Designing a minibinder against a SnoaL-like domain-containing protein

The site on this SnoaL-like domain-containing protein poses a mixed chemical problem. Aromatic and aliphatic side chains lie among charged groups and loop backbone, so a binder has to cover nonpolar surface without stranding polar atoms away from water. Every effect on binding described here, like every structure, is computed rather than measured.

Target sequence: METMNLPEVVSELVKAQNRHDSIVYANCFAETAVVVDEGQTYNGRTEIERWIKNANENYKIIMKPVRYTETGLTGVLSAEVSGSFDGSPLVLHYHLVFIDGFIQSLKVSI

Starting binder, 71 residues: QSLAGLSFDELRRRFGFEPPALSFGFEKIAQGLKDPDASEETRRRAREEYARIARENPAFRRAFEAFQASQ

The predicted pose of the binder on its target:
Amino acid sequence: METMNLPEVVSELVKAQNRHDSIVYANCFAETAVVVDEGQTYNGRTEIERWIKNANENYKIIMKPVRYTETGLTGVLSAEVSGSFDGSPLVLHYHLVFIDGFIQSLKVSI
Amino acid sequence: QSLAGLSFDELRRRFGFEPPALSFGFEKIAQGLKDPDASEETRRRAREEYARIARENPAFRRAFEAFQASQ
């Protein structure tokens, strides 16, 4: 596997995820950021922190990046996601929009 | 009684779905299949992952079929 060039904020997001550090994870997002996951919307750092904290408590998610592509201020991180769930590992796609070095929006999809 | 509108947690409690059967992977696959705005590529990935998991996990297959029937 060749080296993957991730934006600094995306690299920090992956590290925070893999430490299950919900506070650092949420701080990768802009104050007004939005996460869409499983048809639910989470607005702002406080809701995003709770969302990821709950996911970590339930599943102990680990992300292994496998592909990253970007165009302008958008990017798609493809990651092999493992944890305490049937079908682990599963490849997920993280659709990102950036602003000023922060994540402004994230949509998680299969 | 309609199962529409029940939360995932409520379905687990009411119908005895085990966490692995209604877990993270189950929810991602279900969303990929039911989201009307999903791309065809996302739908194809969801079908592929369902087939992979259901082949070797009959409980997962049964839980997913019950969930789809409840929609």

The binder meets the site mainly through its second and third helices. Each candidate is made from the best design so far, called the reference, and compared with it. All changes are to binder residues.

The first candidate carries Ile53Lys in helix 3, where isoleucine rests against target Gly87. It ranks lower. No reliable bound arrangement emerges, but a flexible, charged side chain may cover this loop less well than a compact nonpolar one.

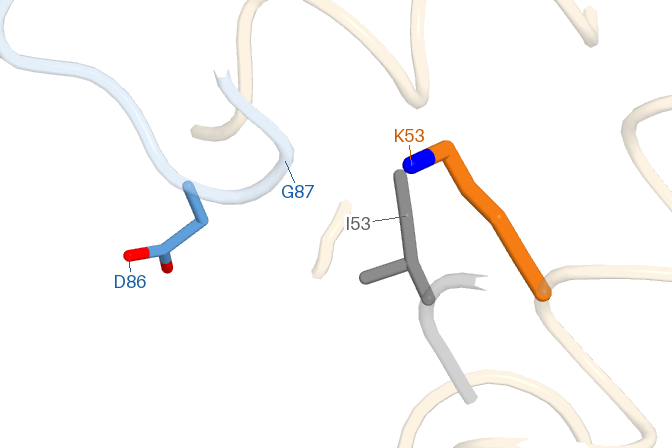
Ile53Lys beside target Asp86 and Gly87, with the old side chain gray, the new one orange and target residues blue. In every panel, a dashed line is a polar contact in that particular model; the text goes by what most predictions agree on, which may be fewer bonds.

Ala21Lys replaces a helix 2 alanine that grazes target Asp86. This candidate also ranks lower. Its placement is uncertain, so contacts cannot explain why a positive charge near that acid fails to help.

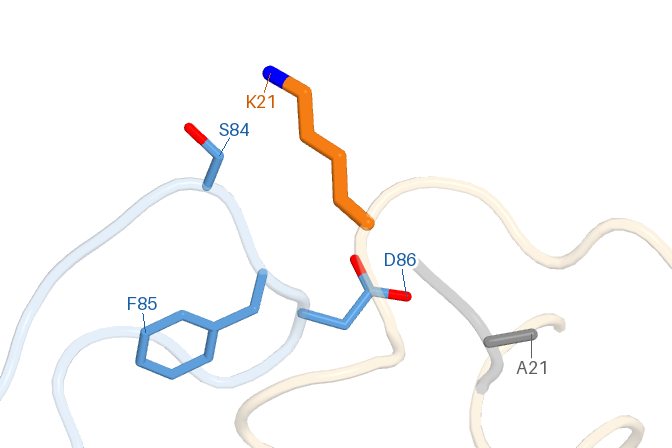
Ala21Lys overlaid on the reference pose, with target Ser84, Phe85 and Asp86.

Thr42Phe enlarges a helix 3 residue just within reach of target Ile110. The result ranks far lower, with no dependable docking. Perhaps the rigid ring cannot be accommodated beside the end of the target chain.

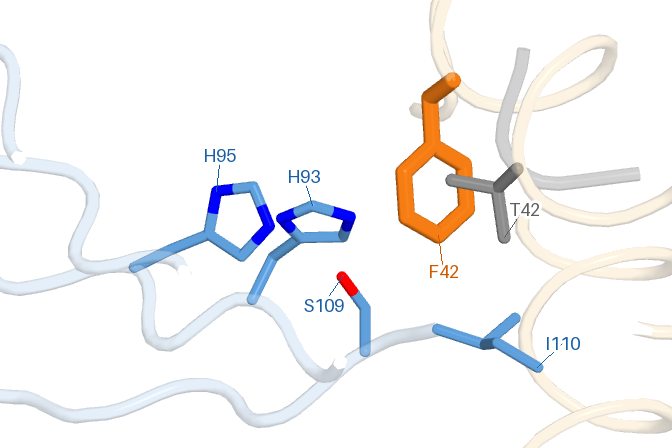
Thr42Phe near target His93, Ser109 and Ile110.

Phe24Trp alters the helix 2 ring that nestles among target Tyr59, Ile61, Val81, Phe85 and Leu92. It ranks far lower, and the complex is no longer well defined. The larger indole probably exceeds the space in this hydrophobic pocket.

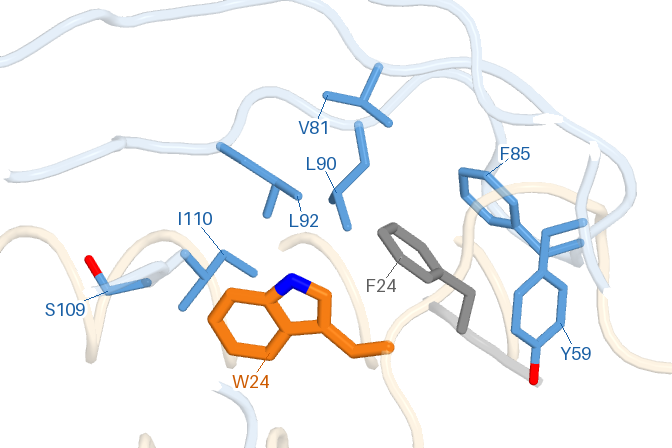
Phe24Trp overlaid on the reference pose, among target Tyr59, Val81, Phe85 and Leu92.

Gly25Ala adds a methyl group where helix 2 skims target Phe85, Asp86 and Leu90. The candidate ranks higher and becomes the reference. Alanine touches the same residues just as lightly, while binder Phe24 now also reaches target Leu90. Since alanine favors a helix more than glycine does, it may steady the segment carrying the ring.

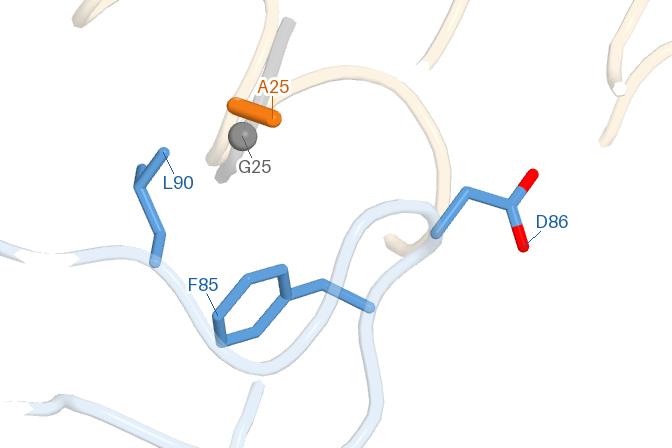
Gly25Ala facing target Phe85, Asp86 and Leu90.

Phe24Tyr/Gln31Lys/Glu49Thr changes the pocket ring, a helix 2 glutamine lying against target Glu38, and a helix 3 glutamate lying across target Leu90 and Ile110. Together they rank lower. Tyr24 misses target Val81, Lys31 finds no lasting partner, and both Thr49 and binder Lys28 lose hold of target Leu90. Thinner packing is a plausible cause, though no single change can be blamed.

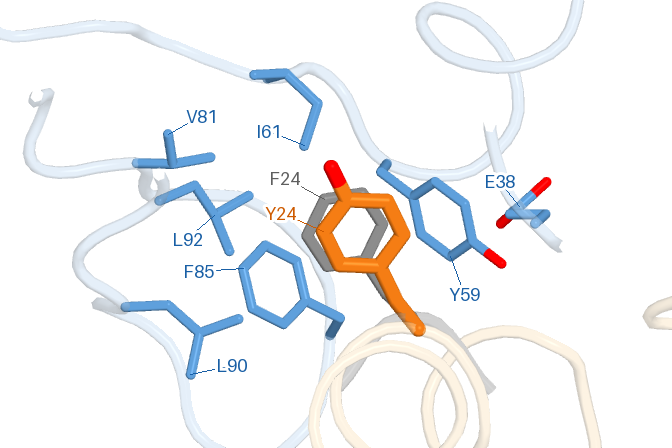
Phe24Tyr among target Tyr59, Ile61, Val81, Phe85 and Leu92.

Ala21Arg replaces an alanine whose backbone, in this reference, hydrogen-bonds to that of target Asp86. It ranks about the same and is not kept. Arginine preserves the bond and adds a salt bridge to the same aspartate, a gain perhaps offset by the cost of ordering and desolvating a long side chain.

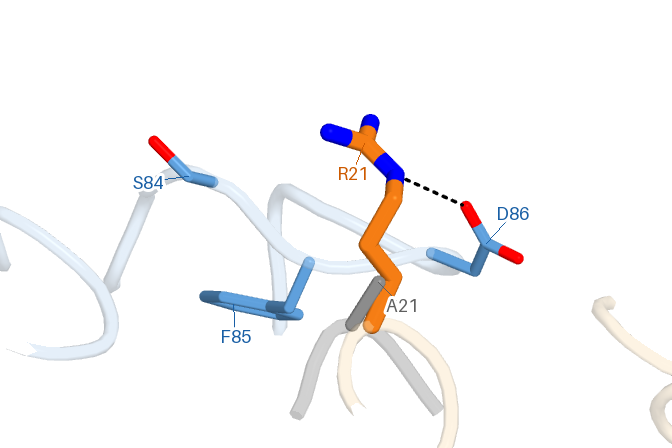
Ala21Arg beside target Ser84, Phe85 and Asp86.

Pro20Phe/Arg52Ile/Asn57His involves three hydrogen-bonding residues. The proline backbone bonds to target Tyr59, the arginine to the backbone of target Gly87 and Pro89, and the loop asparagine to target Asp86. This combination ranks far lower and cannot be placed reliably. Lost polar anchoring is a likely contributor, as an isoleucine side chain cannot donate hydrogen bonds.

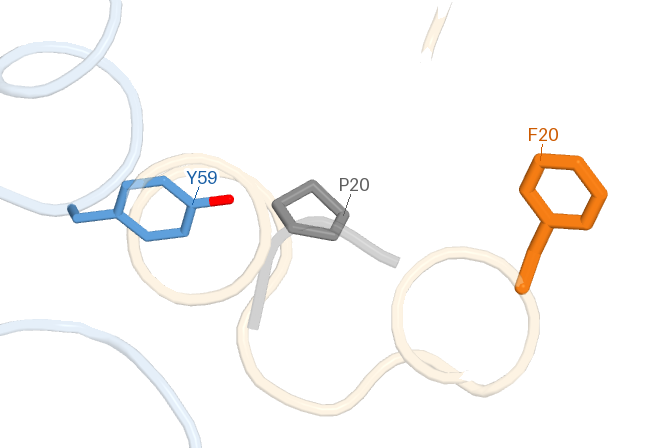
Pro20Phe overlaid on the reference pose, beside target Tyr59.

Phe24Met/Glu49Asp swaps the pocket ring for a flexible chain and shortens the glutamate on target Leu90 and Ile110. The pair ranks far lower, leaving the binding geometry unresolved. Methionine may fill the pocket less well than a flat ring, and aspartate may weaken helix 3.

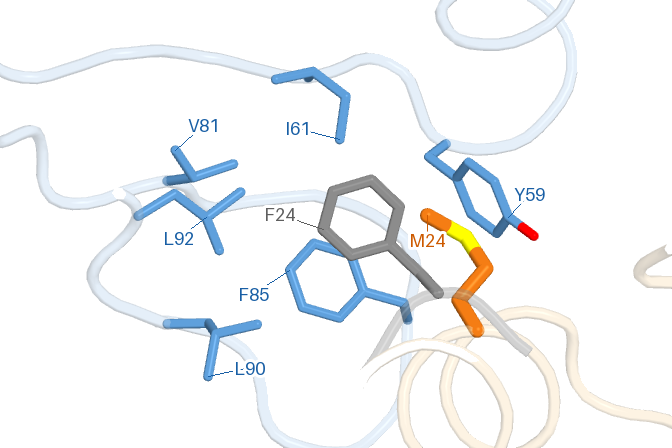
Phe24Met overlaid on the reference pose, among target Tyr59, Ile61, Phe85 and Leu92.

Glu49Ala alone trims that same glutamate on target Leu90 and Ile110. It ranks level with the reference, which stays in place. Alanine only brushes those residues, suggesting that neither the acid nor its packing is essential.

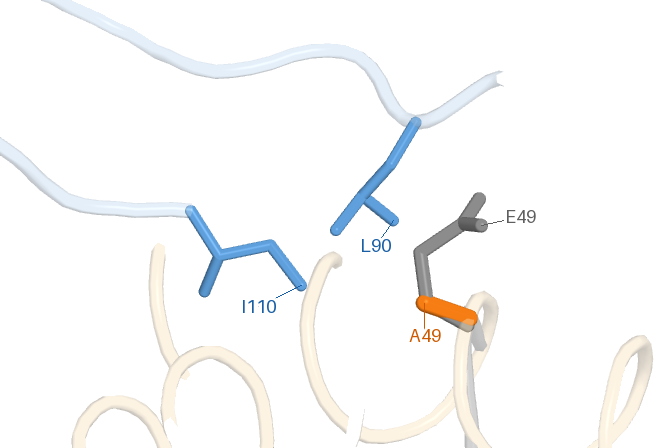
Glu49Ala opposite target Leu90 and Ile110.

Ile29Phe/Gly32Tyr puts rings at two helix 2 positions in marginal contact with target Ile110. The candidate ranks far lower. With no trustworthy model of the complex, crowding between the helix and the target is only a guess.

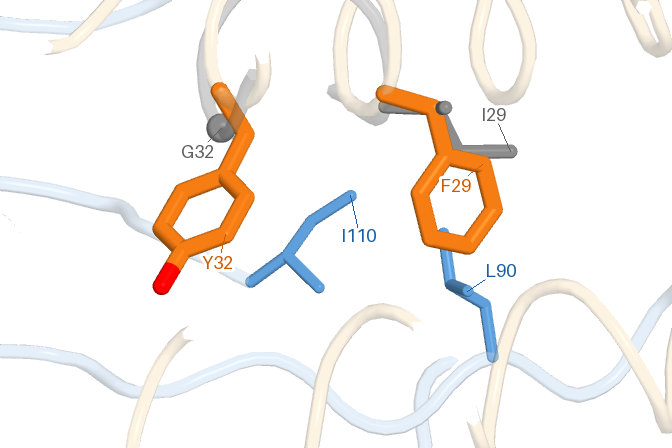
Ile29Phe/Gly32Tyr near target Leu90 and Ile110.

Pro20Tyr/Phe24Met/Glu27Arg changes the proline bonded to target Tyr59, the pocket ring, and a helix 2 glutamate close to the like charge of target Glu38. It ranks far lower and finds no settled position. Both candidates with binder Met24 fare badly, which fits a need for a ring, although neither isolates that change.

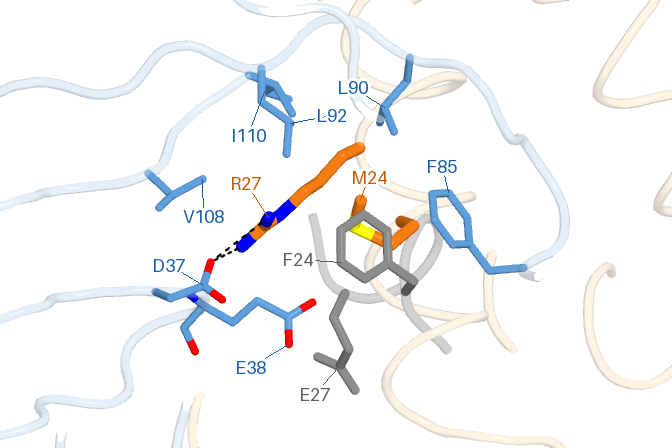
Phe24Met/Glu27Arg with target Asp37, Glu38, Phe85 and Leu92.

Gln1Lys/Ala25Ile/Ile29Tyr alters the binder's first residue, which has no regular target partner, along with the alanine skimming target Phe85, Asp86 and Leu90 and the isoleucine near target Ile110. The set ranks far lower, with no convincing fit. Added bulk on this face of helix 2 could hold it away from the target.

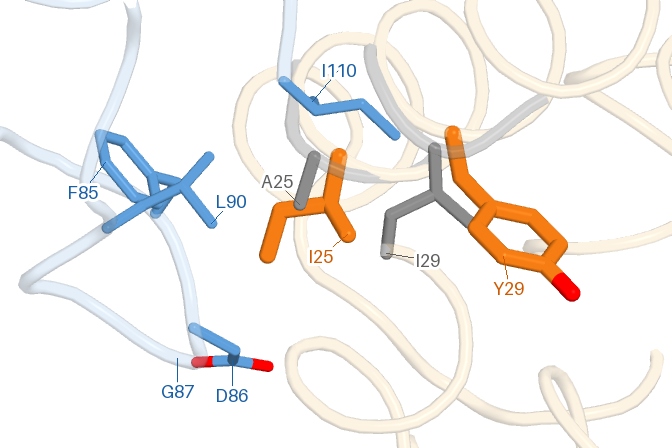
Ala25Ile/Ile29Tyr facing target Phe85, Asp86, Leu90 and Ile110.

Phe24Tyr/Glu27Gln adds a hydroxyl to the pocket ring and neutralizes the glutamate against target Glu38. This pair ranks higher and joins Gly25Ala in the reference. Tyr24 sits among target Tyr59, Ile61, Val81, Phe85 and Leu92, though no longer against Leu90, and binder Ala25 settles onto target Phe85. Gln27 still touches target Glu38, now without repulsion. That relief is an attractive explanation, but the two changes are not separated.

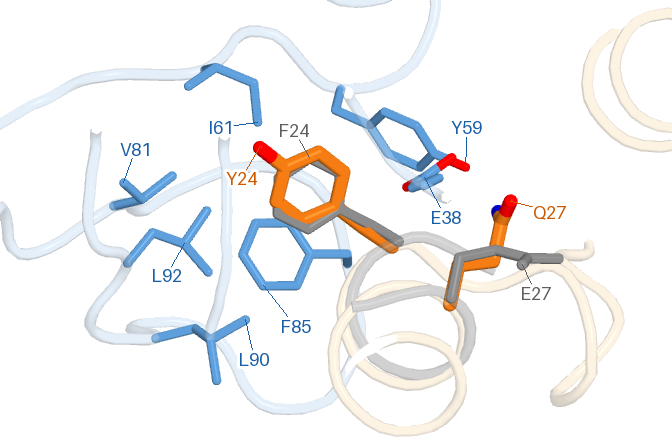
Phe24Tyr/Glu27Gln with target Glu38, Tyr59, Ile61, Val81, Phe85 and Leu92.

Arg12Asp/Thr42Leu reverses a helix 1 charge that has no persistent target contact and replaces the threonine grazing target Ser109 and Ile110. It ranks lower. Leu42 now leans on target Ile110, while binder Arg45 trades its packing there for a bond to the backbone. Binder Pro20 and Leu22 gain contacts with target Tyr59 and Asp86, respectively. These shifts do not explain the drop, which might arise within the binder's own fold.

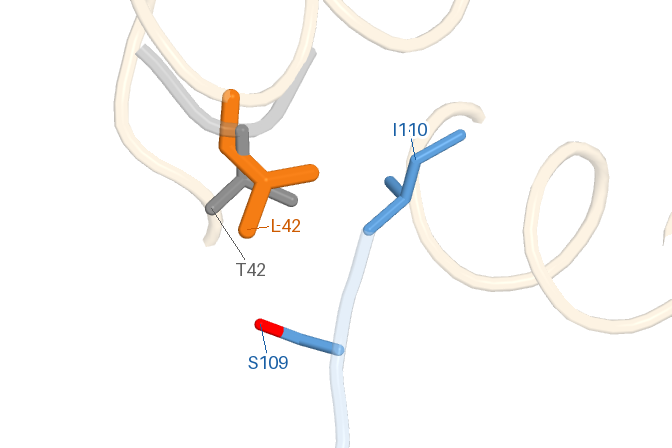
Thr42Leu beside target Ser109 and Ile110.

Phe8Leu/Glu18Ile/Glu49Ile changes a helix 1 ring resting on target Tyr59, a loop glutamate free of stable target contacts, and the glutamate across target Leu90 and Ile110. The result ranks far lower, and its orientation is unclear. Losing the ring could loosen both fold and interface, though the isoleucines may share responsibility.

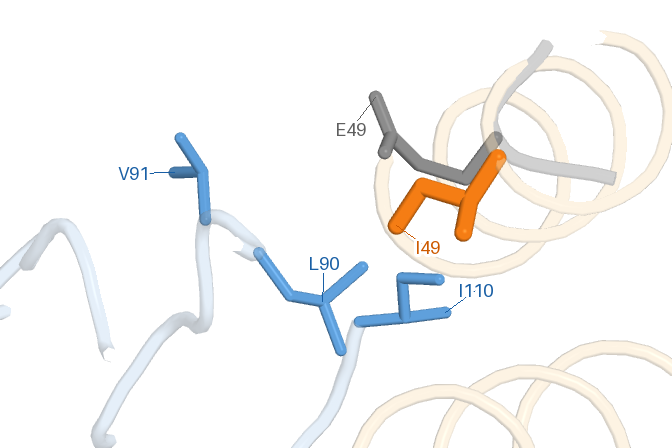
Glu49Ile overlaid on the reference pose, with target Leu90, Val91 and Ile110.

Glu49Lys reverses the charge lying over target Leu90 and Ile110. It ranks lower. Lysine keeps both contacts, binder Lys28 reaches target Ile110, and binder Ala25 eases off target Phe85. Because alanine is tolerated here, the likelier trouble is added positive charge near binder Arg45 and Arg52.

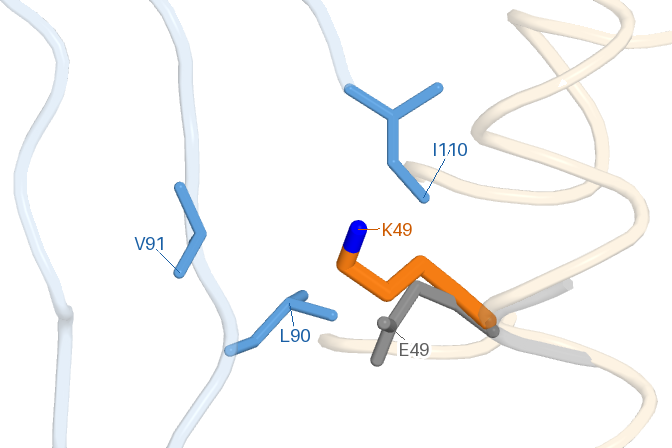
Glu49Lys over target Leu90, Val91 and Ile110.

Ala21Arg/Leu22Ile/Ser23Gln rewrites the start of helix 2. In this reference the alanine and leucine have no consistent target partner, and the serine brushes target Tyr59. The candidate ranks higher, and all three changes are kept. Arg21 makes a backbone hydrogen bond and a salt bridge with target Asp86, and Ile22 presses against the same residue. The backbone of binder Pro20 bonds to target Tyr59, while binder Ala25 loses its packing on target Phe85. A better grip on the loop probably helps, but arginine alone made no difference earlier, so the credit belongs to the set.

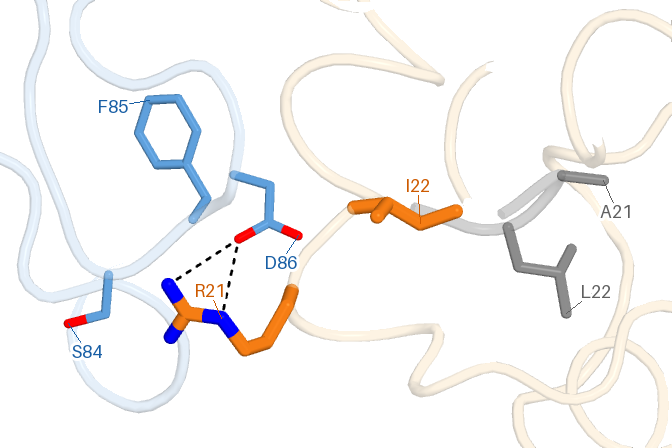
Ala21Arg/Leu22Ile near target Ser84, Phe85 and Asp86, with the earlier binder overlaid on the candidate's pose.

Arg52Glu replaces the helix 3 arginine that bonds to the backbone of target Gly87 and Pro89. It ranks far lower, with no credible bound position. Glutamate cannot donate hydrogen bonds to backbone carbonyls, and its charge may also be unwelcome near target Asp86.

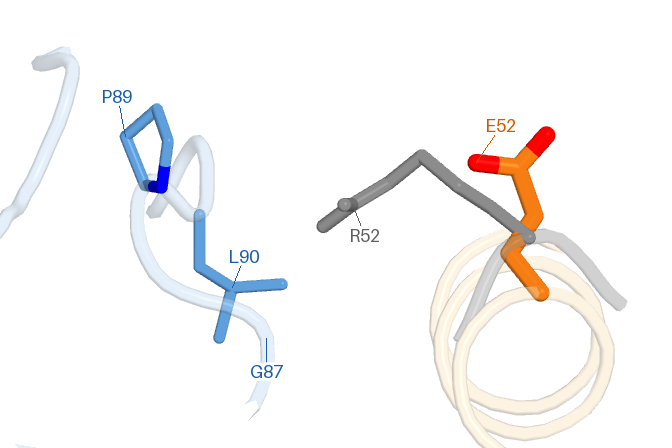
Arg52Glu overlaid on the reference pose, with target Gly87, Pro89 and Leu90.

The best design overall carries Ala21Arg/Leu22Ile/Ser23Gln/Phe24Tyr/Gly25Ala/Glu27Gln. It ranks far higher than the start, and its interface is predicted with confidence.

Final sequence: QSLAGLSFDELRRRFGFEPPRIQYAFQKIAQGLKDPDASEETRRRAREEYARIARENPAFRRAFEAFQASQ

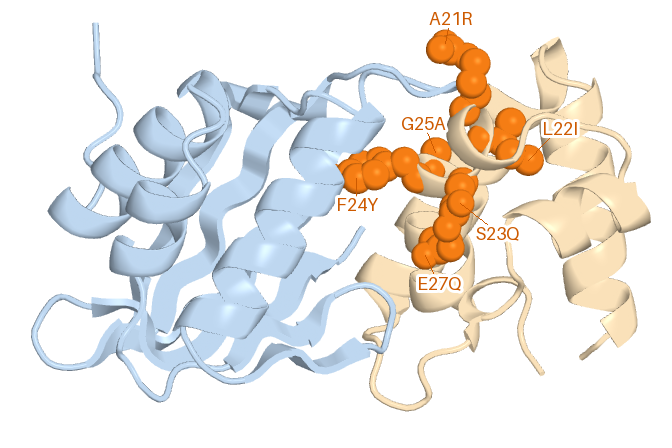
The whole final complex, with the target pale blue, the binder pale orange and side chains that differ from the start as orange spheres.

The predictions favor a binder with phenylalanine or tyrosine at position 24, seated in the pocket lined by target Tyr59, Ile61, Val81, Phe85 and Leu92. They prefer alanine to glycine at 25 and, alongside the tyrosine, a neutral glutamine at 27 opposite target Glu38. The target loop from Asp86 to Pro89 appears to want a hydrogen-bond donor, arginine, at binder position 52 and nonpolar cover at 53, helped by the binder's Arg21, Ile22 and Gln23 as a group.

Other binder residues complete the modelled interface without being tested singly. Lys28 pairs with target Asp37 and Glu38, Asp35 with target Lys107, Arg45 with target His93, Asn57 with target Asp86, and the Pro20 backbone with target Tyr59.

The predictions disfavor tryptophan at binder position 24, phenylalanine at 42, glutamate at 52, and lysine at 21, 49 or 53. On the weaker evidence of combined changes, they also argue against methionine at 24 and larger side chains at 20, 25, 29 and 32, so a light contact with this target should not be read as room to grow.